Nanobody variants against an alkaline shock protein

The target is an alkaline shock protein from Thermotogota bacteria, and the sequence used here may be a single domain of it. The site is a mostly helical surface with neighboring loops and a little strand, where aromatic side chains lie among charged ones.

Target sequence: MRIMLENGELEITLNALKKIVYFATLESYGTVGLGDSRSFFERIFGGDRGIKIEELEDSSLNVDVYIEVEYGVNIREVAKNIADNVAHKLKTLAGCEKLNITVHVVGIR

Starting nanobody (VHH, 115 residues): QLQLVESGGGLVQAGGSMRLSCAASRNIAGLLVGWHRQAPGKQRELVAKIDRDSTDYADSVKGRFTISRDNTKNTVYLQMNSLKVEDTAVYYCAAFDFSDWDVYWGQGTQVTVSS

Backbone model:
Amino acid sequence: MRIMLENGELEITLNALKKIVYFATLESYGTVGLGDSRSFFERIFGGDRGIKIEELEDSSLNVDVYIEVEYGVNIREVAKNIADNVAHKLKTLAGCEKLNITVHVVGIR
Amino acid sequence: QLQLVESGGGLVQAGGSMRLSCAASRNIAGLLVGWHRQAPGKQRELVAKIDRDSTDYADSVKGRFTISRDNTKNTVYLQMNSLKVEDTAVYYCAAFDFSDWDVYWGQGTQVTVSS
């Protein structure tokens, strides 16, 4: 993602954006009481990094976050809290304005 | 780009202790580092991880295993106490580097716990 500055240009890499999304997702685990984040780390080490970001030609970002939830949680509330915090952090830390965030519930444990 | 070498494995009697070391080829202070293990016929599982000042453990090893790091030596340790026969596995060190969004694995070290 490239942003024009008064005296130059800012480049924010996809990996930097993924790191913002990664920490925002972890914060939501602590906030919404999802239990421990161990399954999320197992996915990271297992080669399924759990986060995909695509920058489109109109400068919008497609953000995909893959999670597992505990049996009995309100899936809609969990997904909403993650999406909201991811959007907030991308806007405030990186200045991202056009965001399409999808939270994928890939398992119940 | 990052090389990890495990050491310290071997044969130990049940109830014993052992410390594994994972030496890195460069500074690991900003990396997510984990110890994994794979027992014969089983899938590899995360045993312990360390992320700056945060640690976490698999339920099967809580209270017995301790992960730690020494950033001056670029080394991560796994202290294993009260070892059980079911702890027998190949233990792997892994590090996740946020800068290239990639995972690096060591070659593994065998730990064998005899009764």

Residues are numbered sequentially along each chain, without an antibody numbering scheme. At the start, the nanobody's third binding loop, CDR3, lies against target residues including K18, K19, Y22 and I44. CDR1, CDR2 and the framework meet the stretch holding the target's R38, F41 and F45.

Every structure and outcome here is a computer prediction, and none is a laboratory measurement. Each variant carries one mutation in the nanobody and is compared with its parent, the best design up to that point.

What does A to Y at position 58, in CDR2, do? It is expected to help. Alanine only grazes the target's R38, while tyrosine is long enough to rest against both D36 and R38.

Nearby, the binder's E45 gains a salt bridge to target R38, and its L46 gains backbone hydrogen bonds to target R38 and E42. Binder Y57 gives up a backbone hydrogen bond to R38, but an unfavorable approach between binder D56 and target D36 also disappears. The benefit may come from this whole patch settling differently. The variant with Y58 becomes the parent.

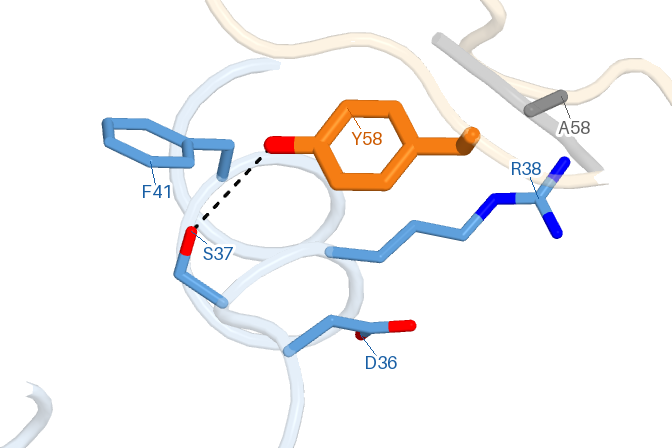
A to Y at position 58, with the old side chain in gray, the new one in orange, and target D36, S37, R38 and F41 in blue. Here and below, any dashes link polar atoms that lie close in one sampled model; a bond that most other predictions lack is treated as absent in the text.

How does W to Y at position 101, in CDR3, fare? It comes out far behind in the prediction. The parent's tryptophan lies against the target's K18, K19 and I51, and with tyrosine the nanobody cannot be placed on the target with confidence. Lysines have long hydrocarbon stems, which a double ring probably covers better than a single one.

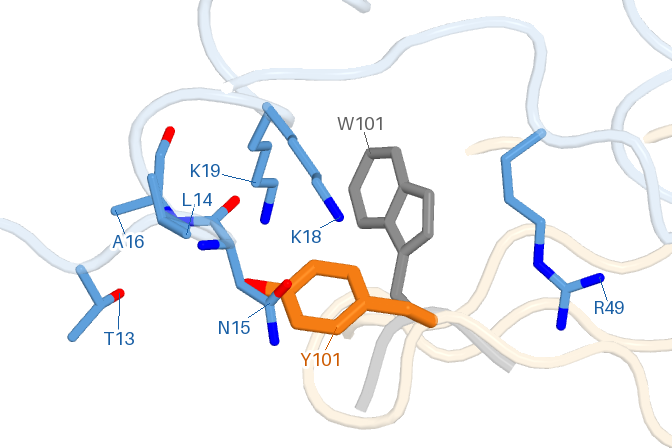
W to Y at position 101, overlaid on the parent's pose near target N15, K18, K19 and R49.

What about D to L at position 51, in CDR2? This mutation is expected to hurt badly. Aspartate forms a hydrogen bond with the target's Y22, and the leucine variant has no reliable modelled pose. Leucine is similar in size but its side chain cannot hydrogen bond, which suggests that the polar group matters.

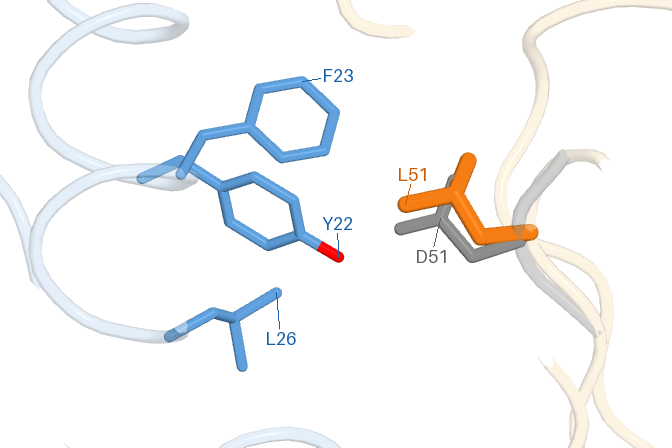
D to L at position 51, laid onto the parent's pose beside target Y22, F23 and L26.

Back in CDR3, what comes of W to Q at position 101? The prediction puts it far behind the parent. No dependable pose emerges, and a likely reason is that glutamine, flexible and polar, offers target K18, K19 and I51 nothing like the flat face of tryptophan.

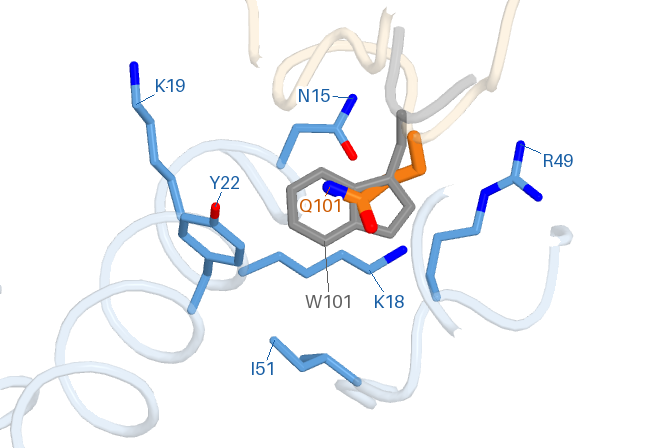
W to Q at position 101, set on the parent's pose with target K18, K19, Y22 and I51.

Elsewhere in that loop, what is the effect of F to Q at position 98? It is expected to hurt a great deal. Phenylalanine sits against the target's K19 and Y22, whereas the glutamine variant's placement is uncertain. The ring seems to provide a nonpolar surface suited to both a lysine stem and another aromatic ring.

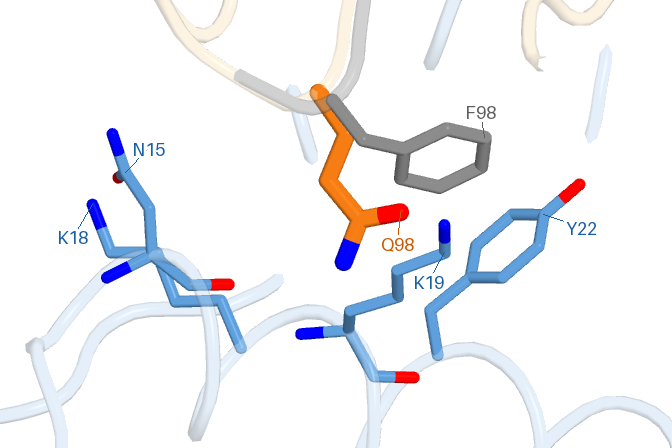
F to Q at position 98, superimposed on the parent's pose near target N15, K18, K19 and Y22.

Does D to E at position 102, also in CDR3, change anything? The variant comes out about level in the prediction. Aspartate has no steady target contact in this parent, and the longer glutamate reaches the target's R49 to form a salt bridge. However, binder W101 loses its contact with target I51, so the two effects may cancel. The parent keeps D102.

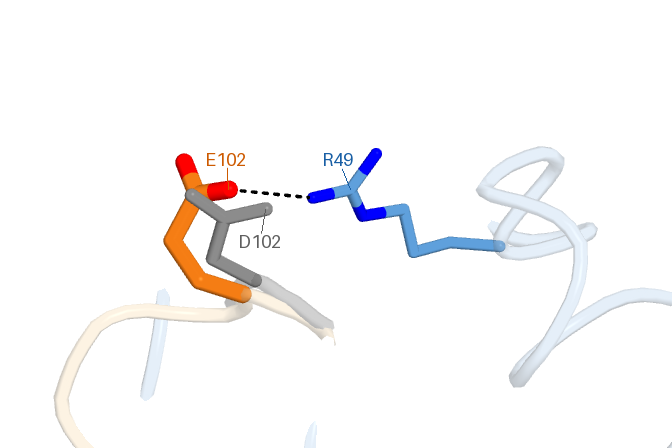
D to E at position 102, with target R49.

What happens with W to D at position 101? It falls far behind in the prediction, with no trustworthy pose. Lysines might look like natural partners for an acid, but the parent meets target K18, K19 and I51 through packing. A short, charged side chain apparently cannot stand in for that surface.

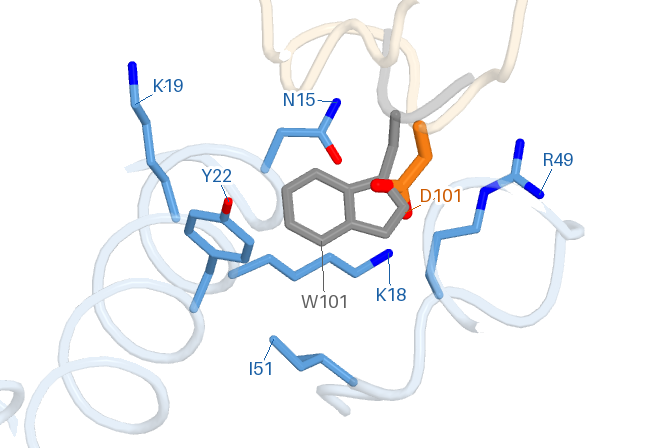
W to D at position 101, overlaid on the parent's pose among target K18, K19, R49 and I51.

How does D to E at position 51 compare? It comes out ahead in the prediction. Glutamate keeps the hydrogen bond to the target's Y22 and also lies against Y22 and F23, although binder R52 loses its own contact with F23. The extra methylene plausibly adds packing while preserving the carboxylate that pairs with the tyrosine. E51 joins Y58 in the parent.

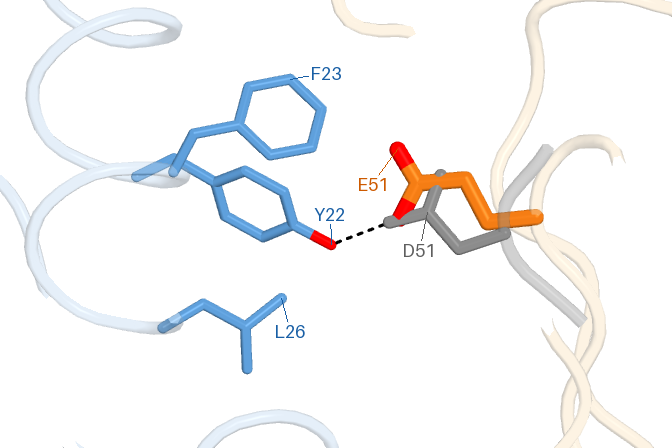
D to E at position 51, next to target Y22, F23 and L26.

And E to F at position 51? This is expected to hurt severely, and the model finds no convincing pose. A ring might seem a good match for target Y22 and F23, but it adds bulk and removes the hydrogen bond acceptor. Together with the leucine result, this points to a need for a polar partner for Y22.

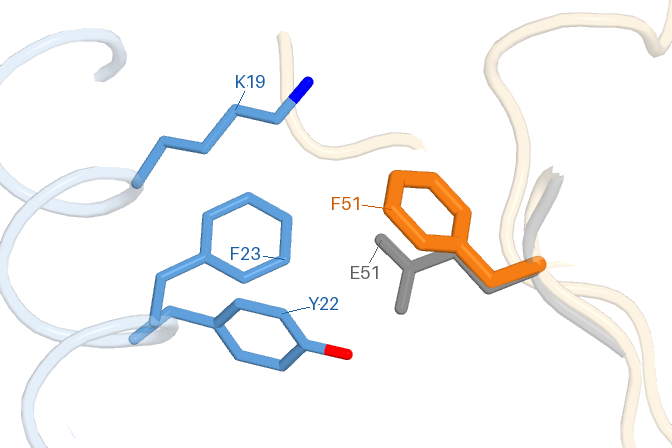
E to F at position 51, laid onto the parent's pose near target K19, Y22 and F23.

What does S to I at position 99 do in CDR3? It is expected to make little difference, and serine stays. Both residues make a backbone hydrogen bond with the target's N15, a contact that need not depend on the side chain.

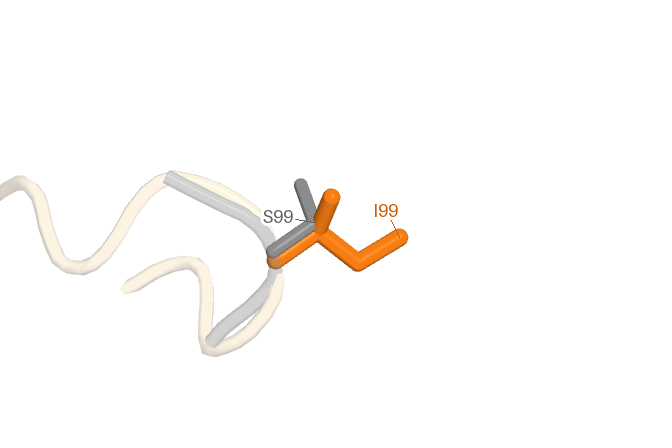
S to I at position 99, with no target residue close enough to draw.

Over in CDR1, how does L to P at position 32 turn out? It lands far behind in the prediction. Leucine touches both F41 and F45 of the target, while proline reaches only F41.

New contacts appear between binder E51 and target F41, binder F98 and target F23, and binder W101 and target Y22. But the binder's E45 loses its salt bridge to target R38, and its L46 loses the backbone hydrogen bonds to target R38 and E42. Proline's short, rigid ring may shift how the nanobody sits, at a cost the new contacts do not repay.

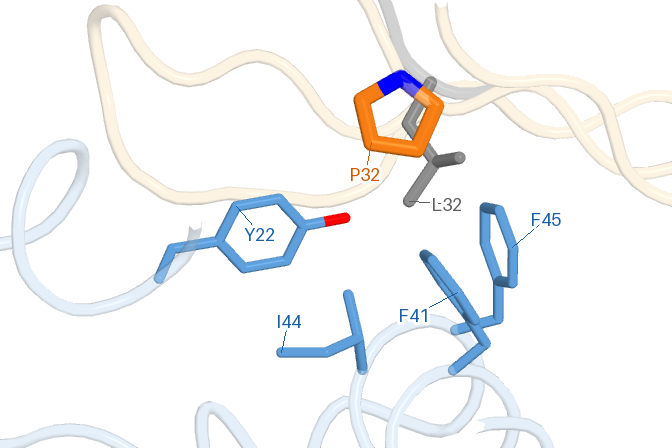
L to P at position 32, with target Y22, F41, I44 and F45.

What follows from F to W at position 96, in CDR3? The mutation is expected to hurt greatly. Phenylalanine rests on the target's I44, and with tryptophan the arrangement of the complex becomes uncertain. The larger ring may not fit, though there is no firm pose in which to check.

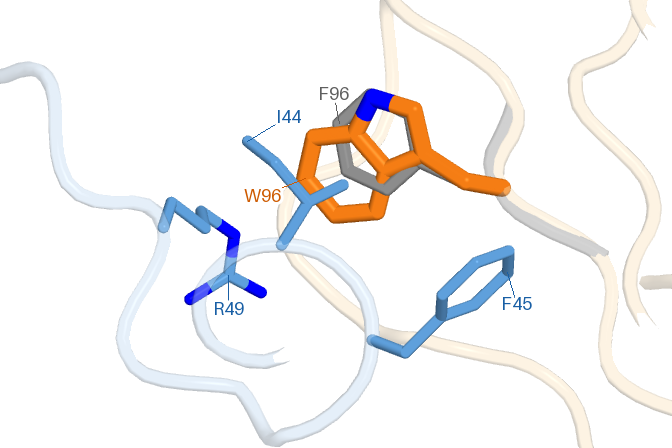
F to W at position 96, set on the parent's pose beside target I44, F45 and R49.

Where does Y to Q at position 58 rank? It comes out behind in the prediction. Tyrosine's packing against target D36 and R38 dwindles to a glancing touch on R38, much as with alanine. The salt bridge from binder E45 to target R38 goes too, as does the backbone hydrogen bond between binder L46 and target E42. This supports the idea that the ring steadies its neighbors.

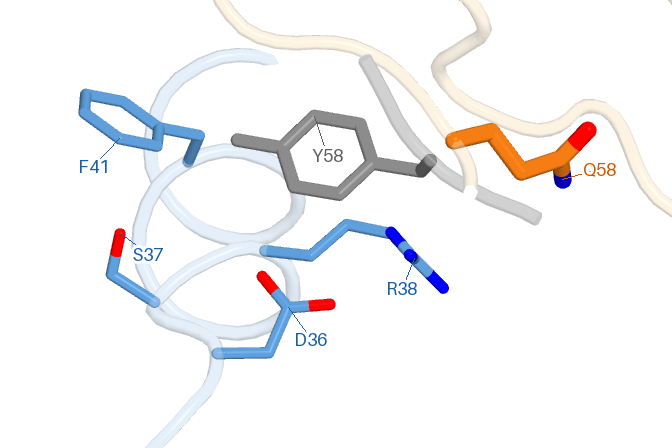
Y to Q at position 58, alongside target D36, S37, R38 and F41.

How about L to Y at position 32? The prediction leaves it far behind, without a credible pose. Tyrosine may be too bulky or too polar for the place leucine occupies against target F41 and F45. Given the proline result as well, the position appears sensitive to shape.

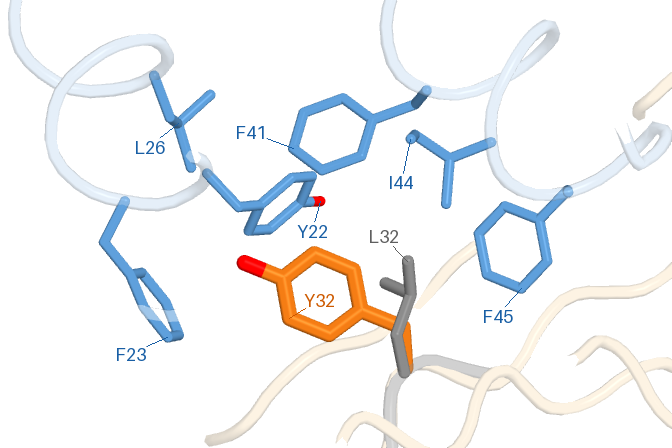
L to Y at position 32, among target Y22, F23, F41 and F45.

What is the result of Y to E at position 58? It is expected to hurt heavily, and the nanobody no longer has a well-defined placement. Glutamate could in principle pair with the target's R38, but it removes the ring and would bring a negative charge near the target's D36. That repulsion might explain a larger drop than with neutral glutamine.

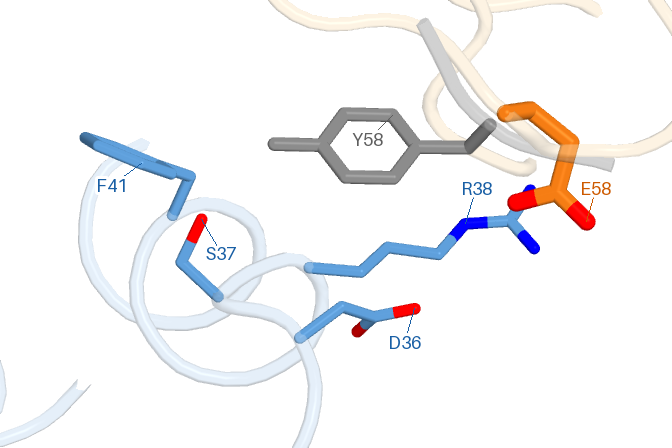
Y to E at position 58, superimposed on the parent's pose with target D36, S37, R38 and F41.

What does D to I at position 100, in CDR3, bring? This variant comes out ahead in the prediction. Old and new residues alike only brush the target's N15. Elsewhere, binder Y58 picks up target S37 and binder F96 picks up target F45, while binder E51 loses target F23. The contacts at position 100 itself do not explain the gain. I100 is carried forward in the parent.

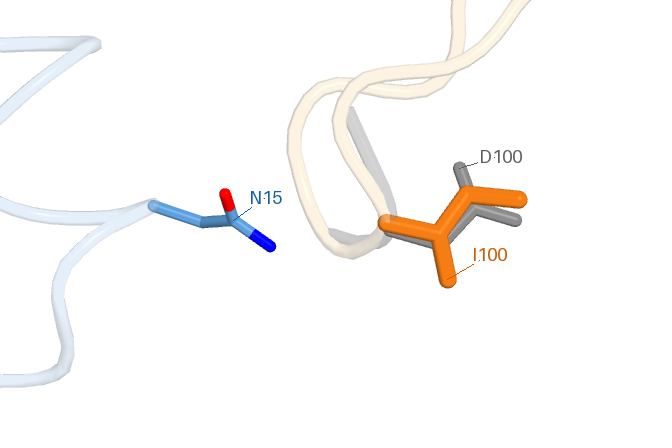
D to I at position 100, with target N15.

With isoleucine next door, how does W to Y at position 101 fare? Once more it is expected to hurt badly. Tryptophan still lies against target K18, K19 and I51 in the parent, and tyrosine again yields no reliable pose. The apparent preference for the larger ring holds in both backgrounds.

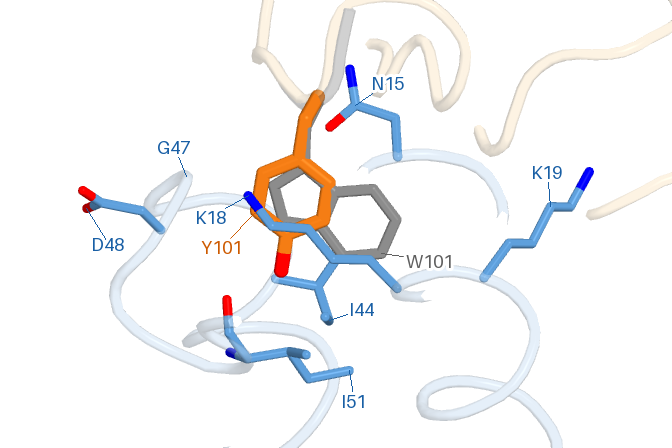
W to Y at position 101, overlaid on the parent's pose near target K18, K19, I44 and I51.

What about S to D at position 99? It is roughly even with the parent in the prediction, so serine is kept. The backbone hydrogen bond with target N15 persists, as it does with isoleucine, suggesting that the side chain matters little here.

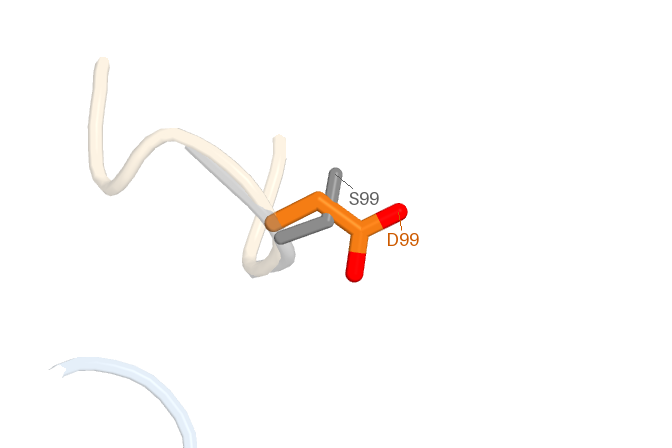
S to D at position 99, with no target residue near enough to show.

The best design overall combines A to Y at position 58, D to E at position 51 and D to I at position 100. It comes out far ahead of the start in the prediction, and its interface is modelled with confidence.

Final sequence: QLQLVESGGGLVQAGGSMRLSCAASRNIAGLLVGWHRQAPGKQRELVAKIERDSTDYYDSVKGRFTISRDNTKNTVYLQMNSLKVEDTAVYYCAAFDFSIWDVYWGQGTQVTVSS

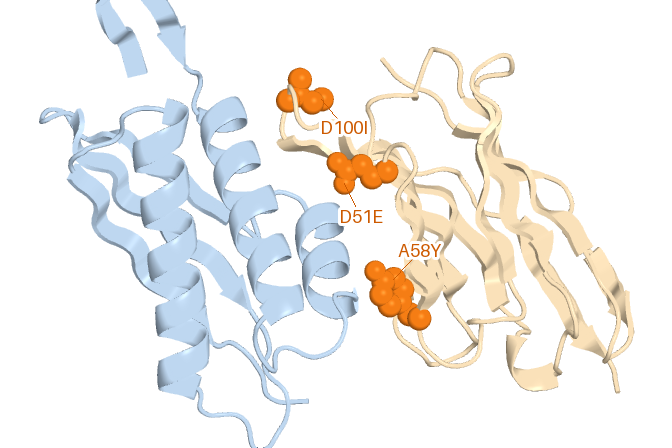
The whole final complex, with the target in pale blue, the binder in pale orange, and side chains that differ from the start as orange spheres.

For this target, the predictions favor well-fitted nonpolar side chains supported by a few polar contacts. In CDR3, that means tryptophan at 101 against target K18, K19 and I51, phenylalanine at 98 against target K19 and Y22, and phenylalanine at 96 against target I44 and F45. In CDR1, leucine at 32 covers target F41 and F45. The binder's H36, L46, A94 and V103 also surround F45, though no variant tests them.

In CDR2, the predictions favor an acid at 51, preferably glutamate, to hydrogen bond with target Y22. They also favor tyrosine at 58 along target D36, S37 and R38, with binder E45 and D59 forming salt bridges to that arginine. Isoleucine is preferred to aspartate at 100 for unclear reasons, while 99 accepts varied side chains and 102 takes either acid.

The changes to avoid, by these predictions, are shrinking or removing the rings at 58, 98 and 101, and putting a hydrophobic residue at 51. Proline at 32 is also disfavored, as is the extra bulk of tyrosine at 32 or tryptophan at 96.